Biochemist: How does a nanobody grip a surface made largely of alanines, prolines and leucines, with few side chains that can hydrogen-bond? That is the problem posed by this site on a MarR-family transcriptional regulator from Brevundimonas.

Target: MAYDATTGAAPRRSRRRNALLEALELFRAADPNVRLSTVLAFLYLCENEGFCISELAAASGMTLATASRASRSLIAPGAPGALAPALGLAELRPLGKVRALHLSPAGRDLRDRLDATIVQATTII

Starting nanobody: QVQLQESGGGLVQAGGSLRLSCAASGSISDNDPVTWYRQAPGKQREWVATMYSADLILYASSVEGRFTLSRDNAKNTVYLQMNSLKPEDTAVYYCNLQKNGREYWGQGTQVTVSS

The two are predicted to dock like this:
């Protein structure tokens, strides 16, 4: 164990990536060609479970078409309207005349890993 | 066109282990997601685990710590190692592969865990 005599801090936090980079690496591990809109849609969903696609569009500033494409990339493979590669991180559930977005069990696991990655990071950037 | 064949199911006592295989007729790359689902009689299909890549594997909470996904690219096969099996793991297990914008399903393999 070494310390920096000028600051009193241990000098070895080497091999750590910043929180933003590590978070993006998780999305790239899920899909190396993931669109930024899909990443953003997932993150807005983490804060807004139960909103519909038009609310996703409004909250994120995406067009409705982009929000719809992002949502279709997040739902389970084989689900109606799924756009391959479908990540299975979200579910569409009926809510009256619309369908609401919720995290799937896989989506909750990814959210928890993202939270852990950010908490364990030494820097944000 | 890719065809998937699941194997390795069978009858096993509680506490036992099985290894399921999902073999593809063509190459599987490290970035071709493979997902296992299961369906017990009279129940909805349940997500079990997804290998998105070697760097990201997600598991349902009911199986985490007991089930492990792995891959053998030389054999174009993904494995589901199932340890500490419980009667509630009894189901038909299906594998799904996504490749080149398409998805493929296997026929299913029966796993029966007796008490």
């Amino acid at each position: 164990m070494a310390y920096d005599a000028t600051t009193g801090a241990a000098p070895r936090r080497s091999r750590r990536r910043n929180a933003l980079l590590e978070a993006l690496e998780l999305f790239r591990a899920a899909d190396p060609n993931v669109r930024l809109s899909t990443v953003l849609a997932f993150l807005y969903l983490c804060e807004n479970e139960g909103f519909c696609i038009s609310e996703l569009a409004a909250a994120s500033g995406m067009t409705l078409a982009t929000a719809s494409r992002a949502s279709r990339s997040l739902i389970a493979p084989g689900a109606p309207g799924a756009l391959a590669p479908a990540l299975g991180l979200a579910e569409l559930r009926p809510l009256g005349k619309v369908r609401a977005l919720h995290l799937s069990p896989a989506g909750r696991d990814l959210r928890d890993r993202l939270d852990a990655t950010i908490v364990q990071a030494t820097t944000i950037i | 066109q890719v065809q998937l064949q699941e194997s390795g199911g069978g009858l096993v006592q509680a506490g036992g282990s099985l290894r399921l295989s999902c073999a593809a007729s063509g190459s599987i790359s490290d970035n071709d997601p493979v997902t296992w689902y299961r369906q017990a009689p009279g129940k909805q299909r349940e997500w079990v685990a997804t290998m998105y890549s070697a760097d990201l594997i997600l598991y349902a909470s009911s199986v985490e710590g007991r089930f492990t996904l792995s891959r053998d690219n030389a054999k174009n096969t993904v494995y589901l190692q199932m340890n500490s099996l419980k009667p509630e793991d009894t189901a038909v297990y299906y594998c799904n592969l996504q490749k080149n914008g398409r998805e493929y399903w296997g026929q299913g393999t029966q796993v029966t865990v007796s008490s």

Structural biologist: All structures and binding effects here are computed predictions, not measurements. Numbering runs sequentially along each chain, without an antibody scheme.

Biochemist: The starting nanobody is our incumbent, the design to beat. How does P to M at position 33, in CDR1, fare?

Structural biologist: The proline has no steady target contact, and the candidate is predicted to fare about equally. Methionine reaches target L87, but some CDR3 contacts disappear, perhaps cancelling the gain. The incumbent stays.

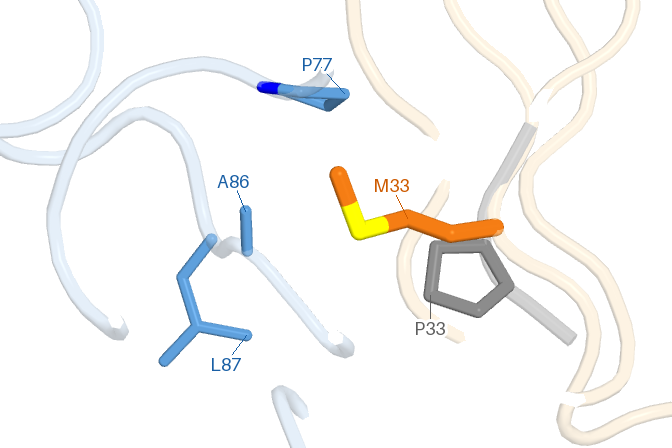
P to M at 33 near target P77, A86 and L87, with the old side chain gray, the new orange and the target blue. The close-ups each come from a single predicted structure, whose polar contacts are dashed; the discussion ignores those that don't recur across predictions.

Biochemist: Would I to L at position 57, in CDR2, change binding?

Structural biologist: The isoleucine's backbone hydrogen-bonds to target R113, and yes, predicted binding is weaker. That bond survives, but binder L58 loses target R113 and CDR3 loses some packing, suggesting an indirect effect of side-chain shape.

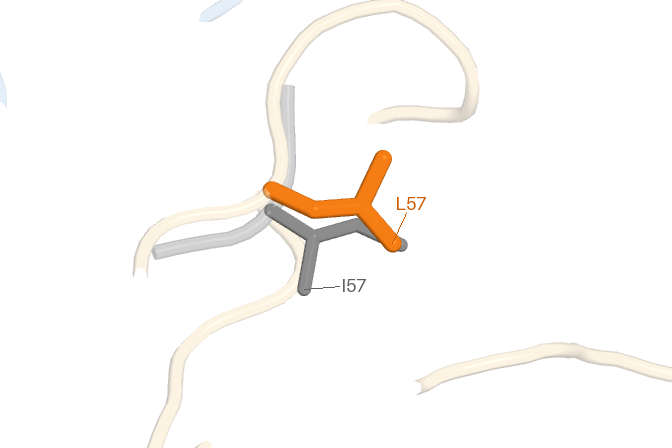
I to L at binder position 57.

Biochemist: Evaluate L to T at position 56 with L to A at 58: better, worse or equivalent?

Structural biologist: These CDR2 leucines cover target A29 and A30, and A106 and D109, respectively, and share R113. A far worse binder is predicted, with no reliable placement. Lost hydrophobic bulk is plausible, though neither edit can be blamed alone.

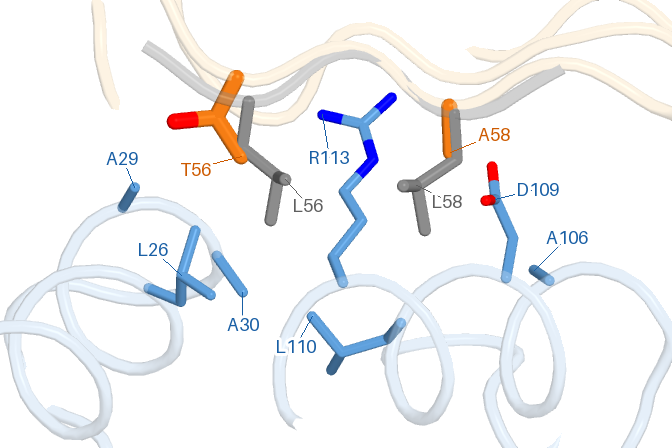
L to T at 56 and L to A at 58, laid onto the earlier pose near target A29, A30, A106 and R113.

Biochemist: How does E to F at position 103, in CDR3, fare?

Structural biologist: The glutamate touches target P77 and hydrogen-bonds to the G78 backbone. The candidate fares far better in prediction and becomes the incumbent. Phenylalanine lies against target P77, A82, A84 and A86. Covering these small nonpolar residues probably repays the lost bond with plenty to spare.

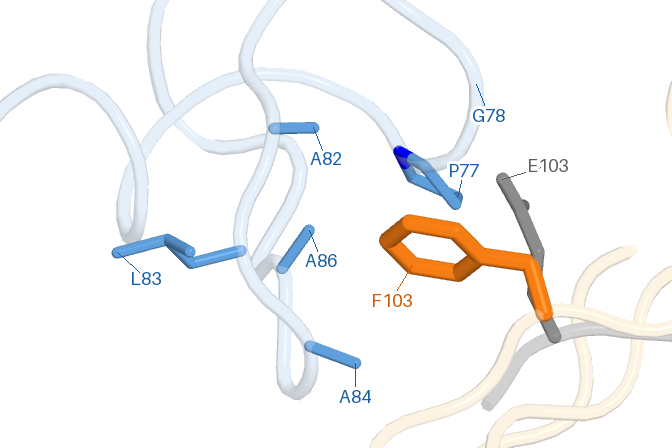
E to F at 103 beside target P77, G78, A82, A84 and A86.

Biochemist: Would F to Y at position 103, on that same patch, bind differently?

Structural biologist: Yes, far more weakly, by prediction. Tyrosine bonds to the backbone of target A84 and trades packing on A82 for G78. Stripping water from its hydroxyl may cost more than the bond returns.

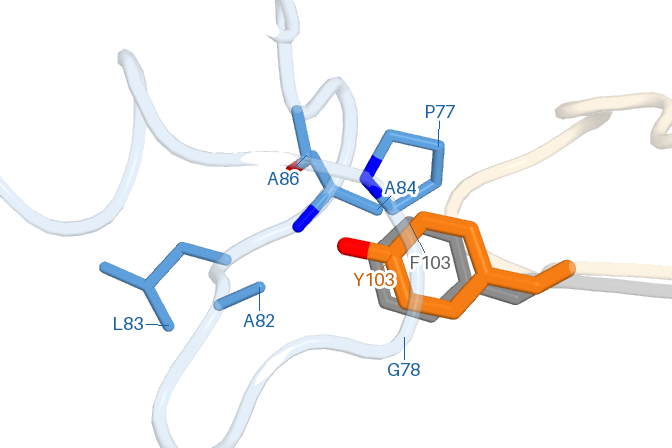
F to Y at 103 beside target P77, G78, A82 and A84.

Biochemist: What is the verdict on A to G at position 54 with D to G at 55, in CDR2?

Structural biologist: The alanine has no steady contact, and the aspartate only grazes target A29. This is a better predicted binder and the new incumbent. Binder G54, G55 and L56 all bond backbone to backbone with target A29, while binder S53 shifts its bond from target A29 to A30. Binder N31 lets go of target P32, and binder I57 of target R113. Glycine's flexibility may let the loop settle closer, but the edits' contributions cannot be separated.

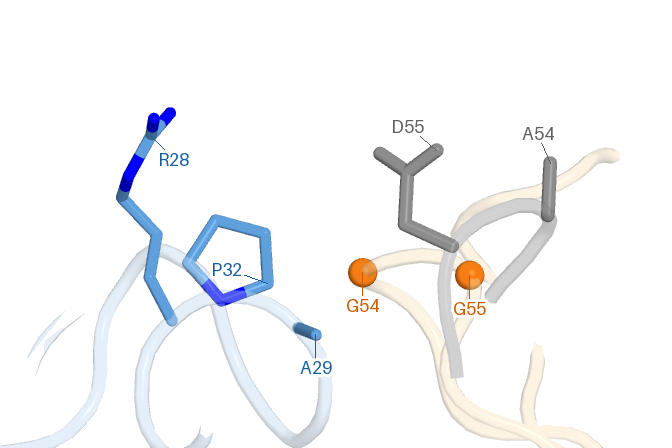
A to G at 54 and D to G at 55 near target R28, A29 and P32, with the old binder laid onto the new pose.

Biochemist: How does S to K at position 53 with N to E at 96 fare?

Structural biologist: The CDR2 serine bonds to target A30, and the CDR3 asparagine rests on target P77. The pair is predicted to fare far worse, leaving no trustworthy pose. Either longer, charged side chain might be hard to accommodate.

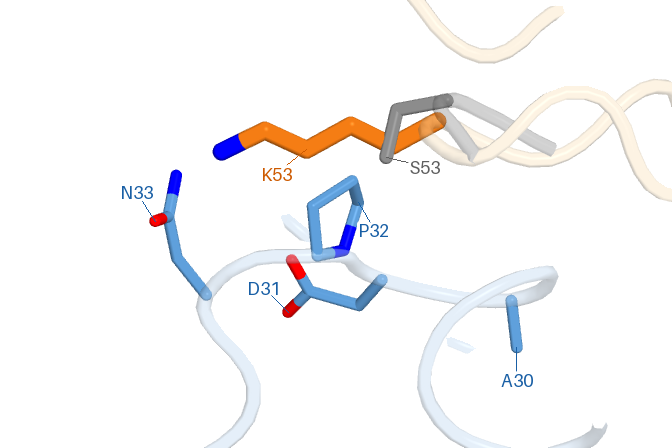
S to K at 53, laid onto the earlier pose near target A30, D31 and P32.

Biochemist: Would Y to F at position 52 with G to P at 54 alter binding?

Structural biologist: The CDR2 tyrosine touches target A30 and L87 and bonds to the latter's backbone; the glycine bonds to target A29. Yes, modelled binding weakens. Phenylalanine keeps the packing without the bond, and proline has no amide hydrogen to donate. The backbone-to-backbone bonds with target A29 vanish, although some earlier contacts return. Either edit could be responsible.

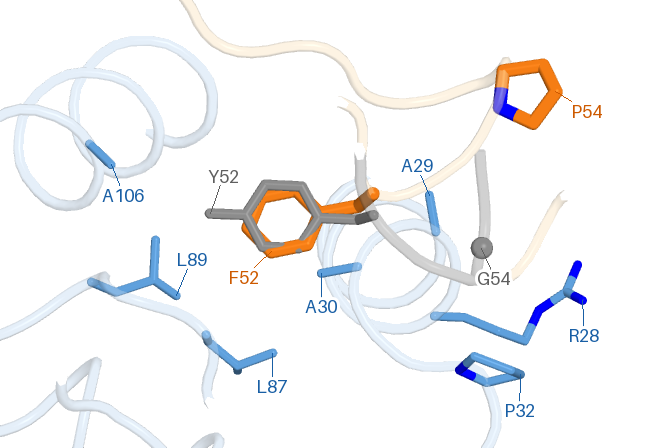
Y to F at 52 and G to P at 54 near target A29, A30 and L87.

Biochemist: Evaluate F back to E at position 103.

Structural biologist: The ring now covers target P77, G78, A82, A84 and A86. Expect a far worse binder. Glutamate regains its bond to target G78 but packs only against P77, again suggesting that nonpolar coverage matters more.

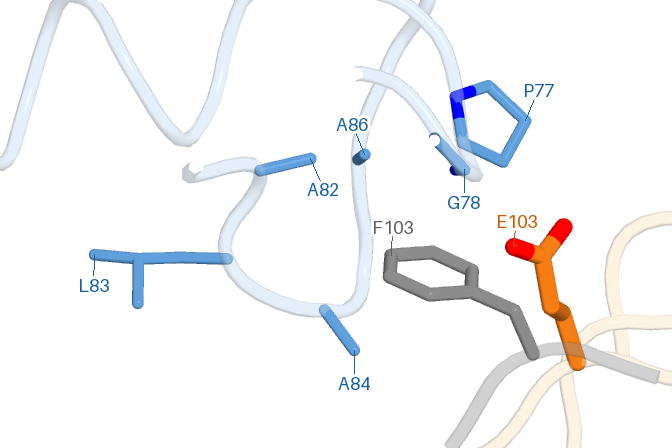
F to E at 103 beside target P77, G78, A82, A84 and A86.

Biochemist: How does L to P at position 56 with Y to W at 59, both in CDR2, fare?

Structural biologist: The leucine touches target A29 and A30 and bonds to A29; the tyrosine brushes target D109. The prediction is far worse, with no dependable pose. Proline could disrupt the backbone bonding, but tryptophan's bulk may contribute.

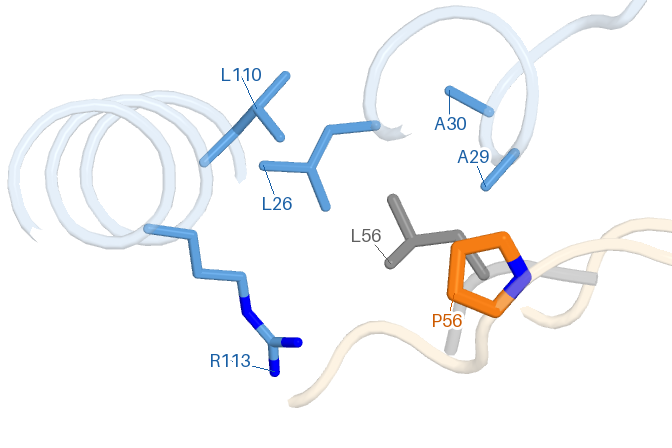
L to P at 56, laid onto the earlier pose near target A29, A30 and R113.

Biochemist: Would G to R at position 54, which bonds to target A29, make a difference?

Structural biologist: Yes, predicted binding is far weaker. Arginine keeps that bond and adds packing against target A29 and P32, but binder S53, G55 and L56 lose their hydrogen bonds. The loop's close fit may depend on having no side chain here.

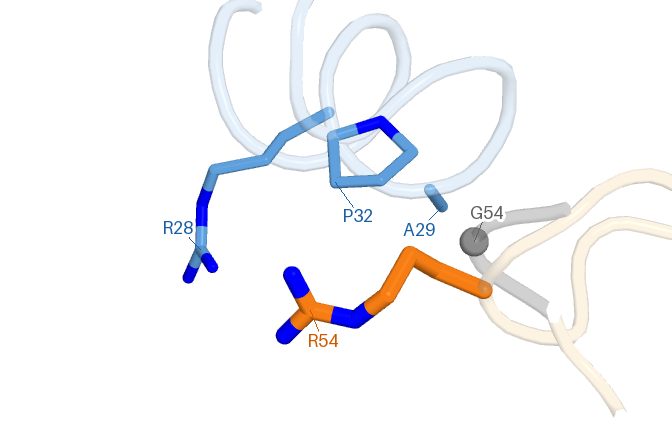
G to R at 54 near target R28, A29 and P32.

Biochemist: Is L to N at position 58 with Y to G at 59 better, worse or equivalent?

Structural biologist: The leucine sits against target A106 and R113, and the tyrosine skims D109. Worse, as modelled. The nanobody adopts a different pose, with asparagine bonding to the backbone of target G50 and touching target L95. Losing a hydrophobic anchor or loosening the backbone could explain the move.

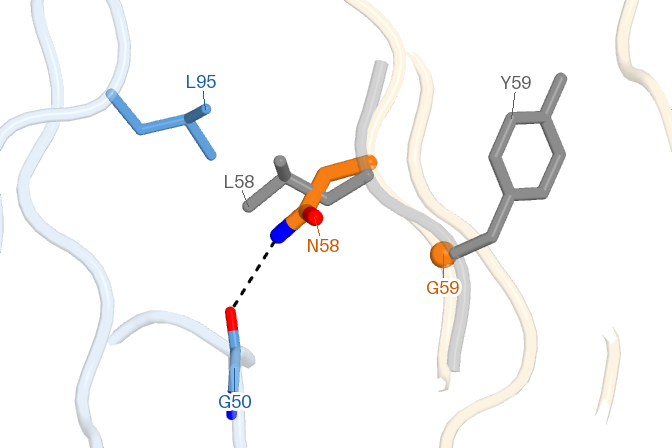
L to N at 58 and Y to G at 59 with target G50 and L95, the old binder laid onto the new pose.

Biochemist: With both glycines in place, how does F to Y at position 103 fare?

Structural biologist: The phenylalanine still covers the target's alanine-rich loop, and the candidate is predicted to fare far worse. Tyrosine bonds to the backbones of target A82 and A84 but loses packing on A82, while binder N96 leaves target P77. Extra hydrogen bonds apparently do not compensate.

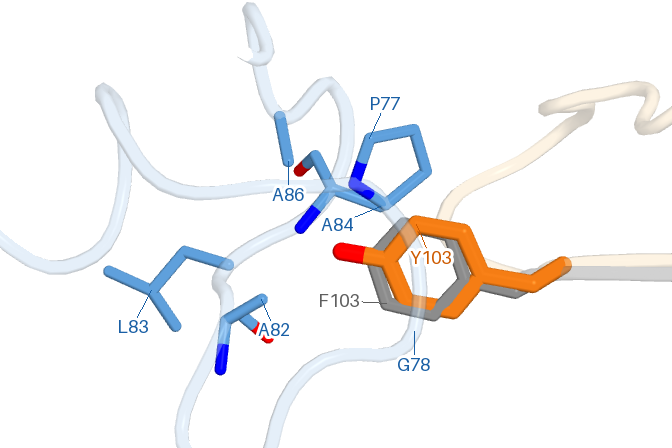
F to Y at 103 near target P77, A82, A84 and A86.

Biochemist: Would L to M at position 58, against target A106 and R113, bind differently?

Structural biologist: No, essentially no differently in prediction, so leucine stays. Methionine keeps both contacts and adds target D109, and binder E64 no longer sits near that like charge. A similarly sized hydrophobic chain seems sufficient.

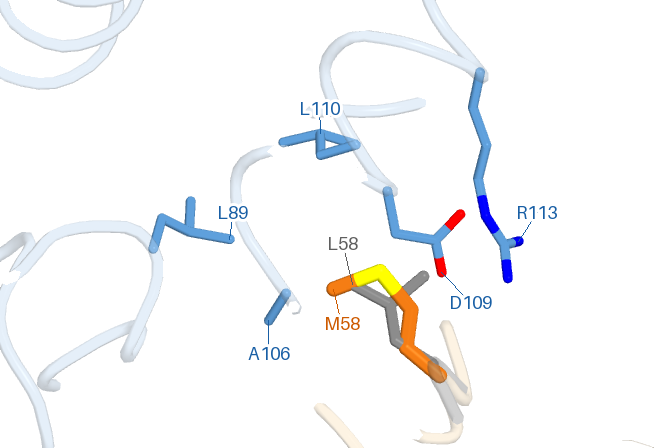
L to M at 58 near target A106, D109 and R113.

Biochemist: Evaluate S to A at position 53, whose serine bonds to target A30.

Structural biologist: Equivalent, as computed, so serine stays. Alanine gives up the bond and touches target P32. Small size may matter more than the hydroxyl.

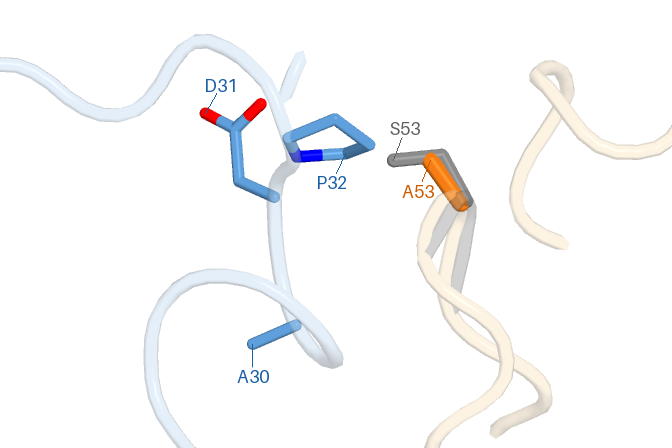
S to A at 53 near target A30, D31 and P32.

Biochemist: How does S to T at position 29 with R to A at 102 fare?

Structural biologist: The CDR1 serine has no lasting contact, and the CDR3 arginine hardly reaches target A84. The candidate is expected to fare about equally and is not kept. Both replacements remain peripheral, which probably explains it.

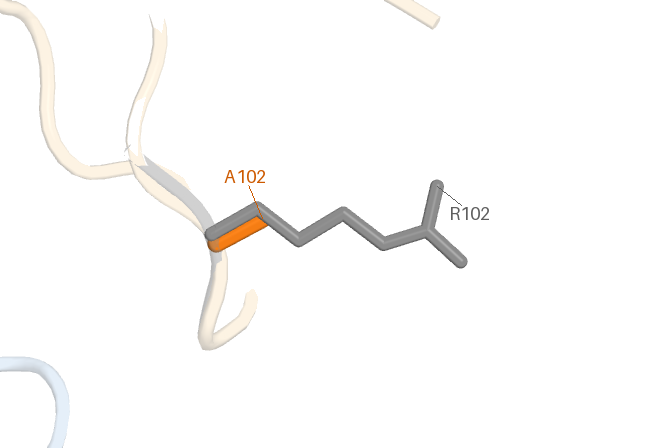
R to A at binder position 102.

Biochemist: Would Y to L at position 59, which grazes target D109, change binding?

Structural biologist: No, predicted binding is essentially unchanged, and the incumbent stands. Leucine makes the same glancing contact, suggesting the ring contributes little, while binder I57 regains its bond to target R113.

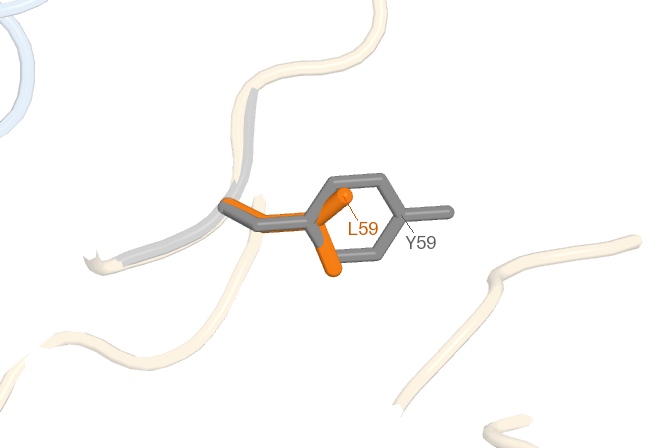
Y to L at binder position 59.

Biochemist: Which design comes out best overall?

Structural biologist: The one carrying E to F at 103, A to G at 54 and D to G at 55. It is predicted to bind far better than the start, with a confidently modelled interface.

Its sequence: QVQLQESGGGLVQAGGSLRLSCAASGSISDNDPVTWYRQAPGKQREWVATMYSGGLILYASSVEGRFTLSRDNAKNTVYLQMNSLKPEDTAVYYCNLQKNGRFYWGQGTQVTVSS

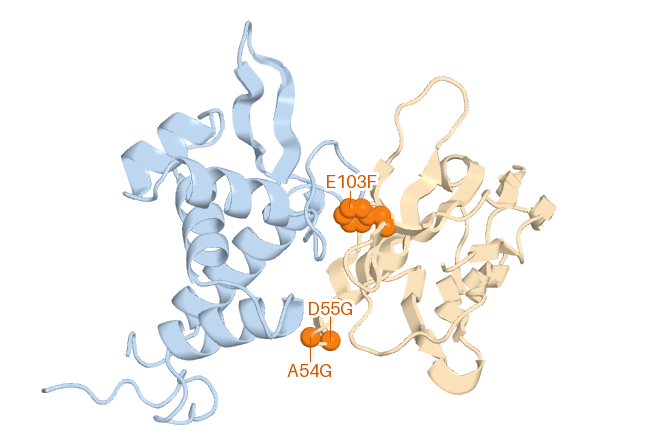
The final complex, target pale blue and binder pale orange, with side chains that differ from the start as orange spheres.

Biochemist: So what does this target want from a binder?

Structural biologist: The predictions favor a nonpolar aromatic ring at binder 103, over the target loop from P77 to A86, and glycines at binder 54 and 55, where backbone meets target A29. They favor hydrophobic side chains at 56 and 58, with leucine or methionine serving at 58, isoleucine over leucine at 57, and a small residue at 53. Binder W47, Y52, N96 and Q98 also carry the interface, though no candidate isolates their contributions or that of L56. The predictions argue against glutamate or tyrosine at 103 and arginine at 54 and, less certainly because the edits are paired, against proline at 54 or 56, shrinking the leucines, or adding charge at 53 and 96.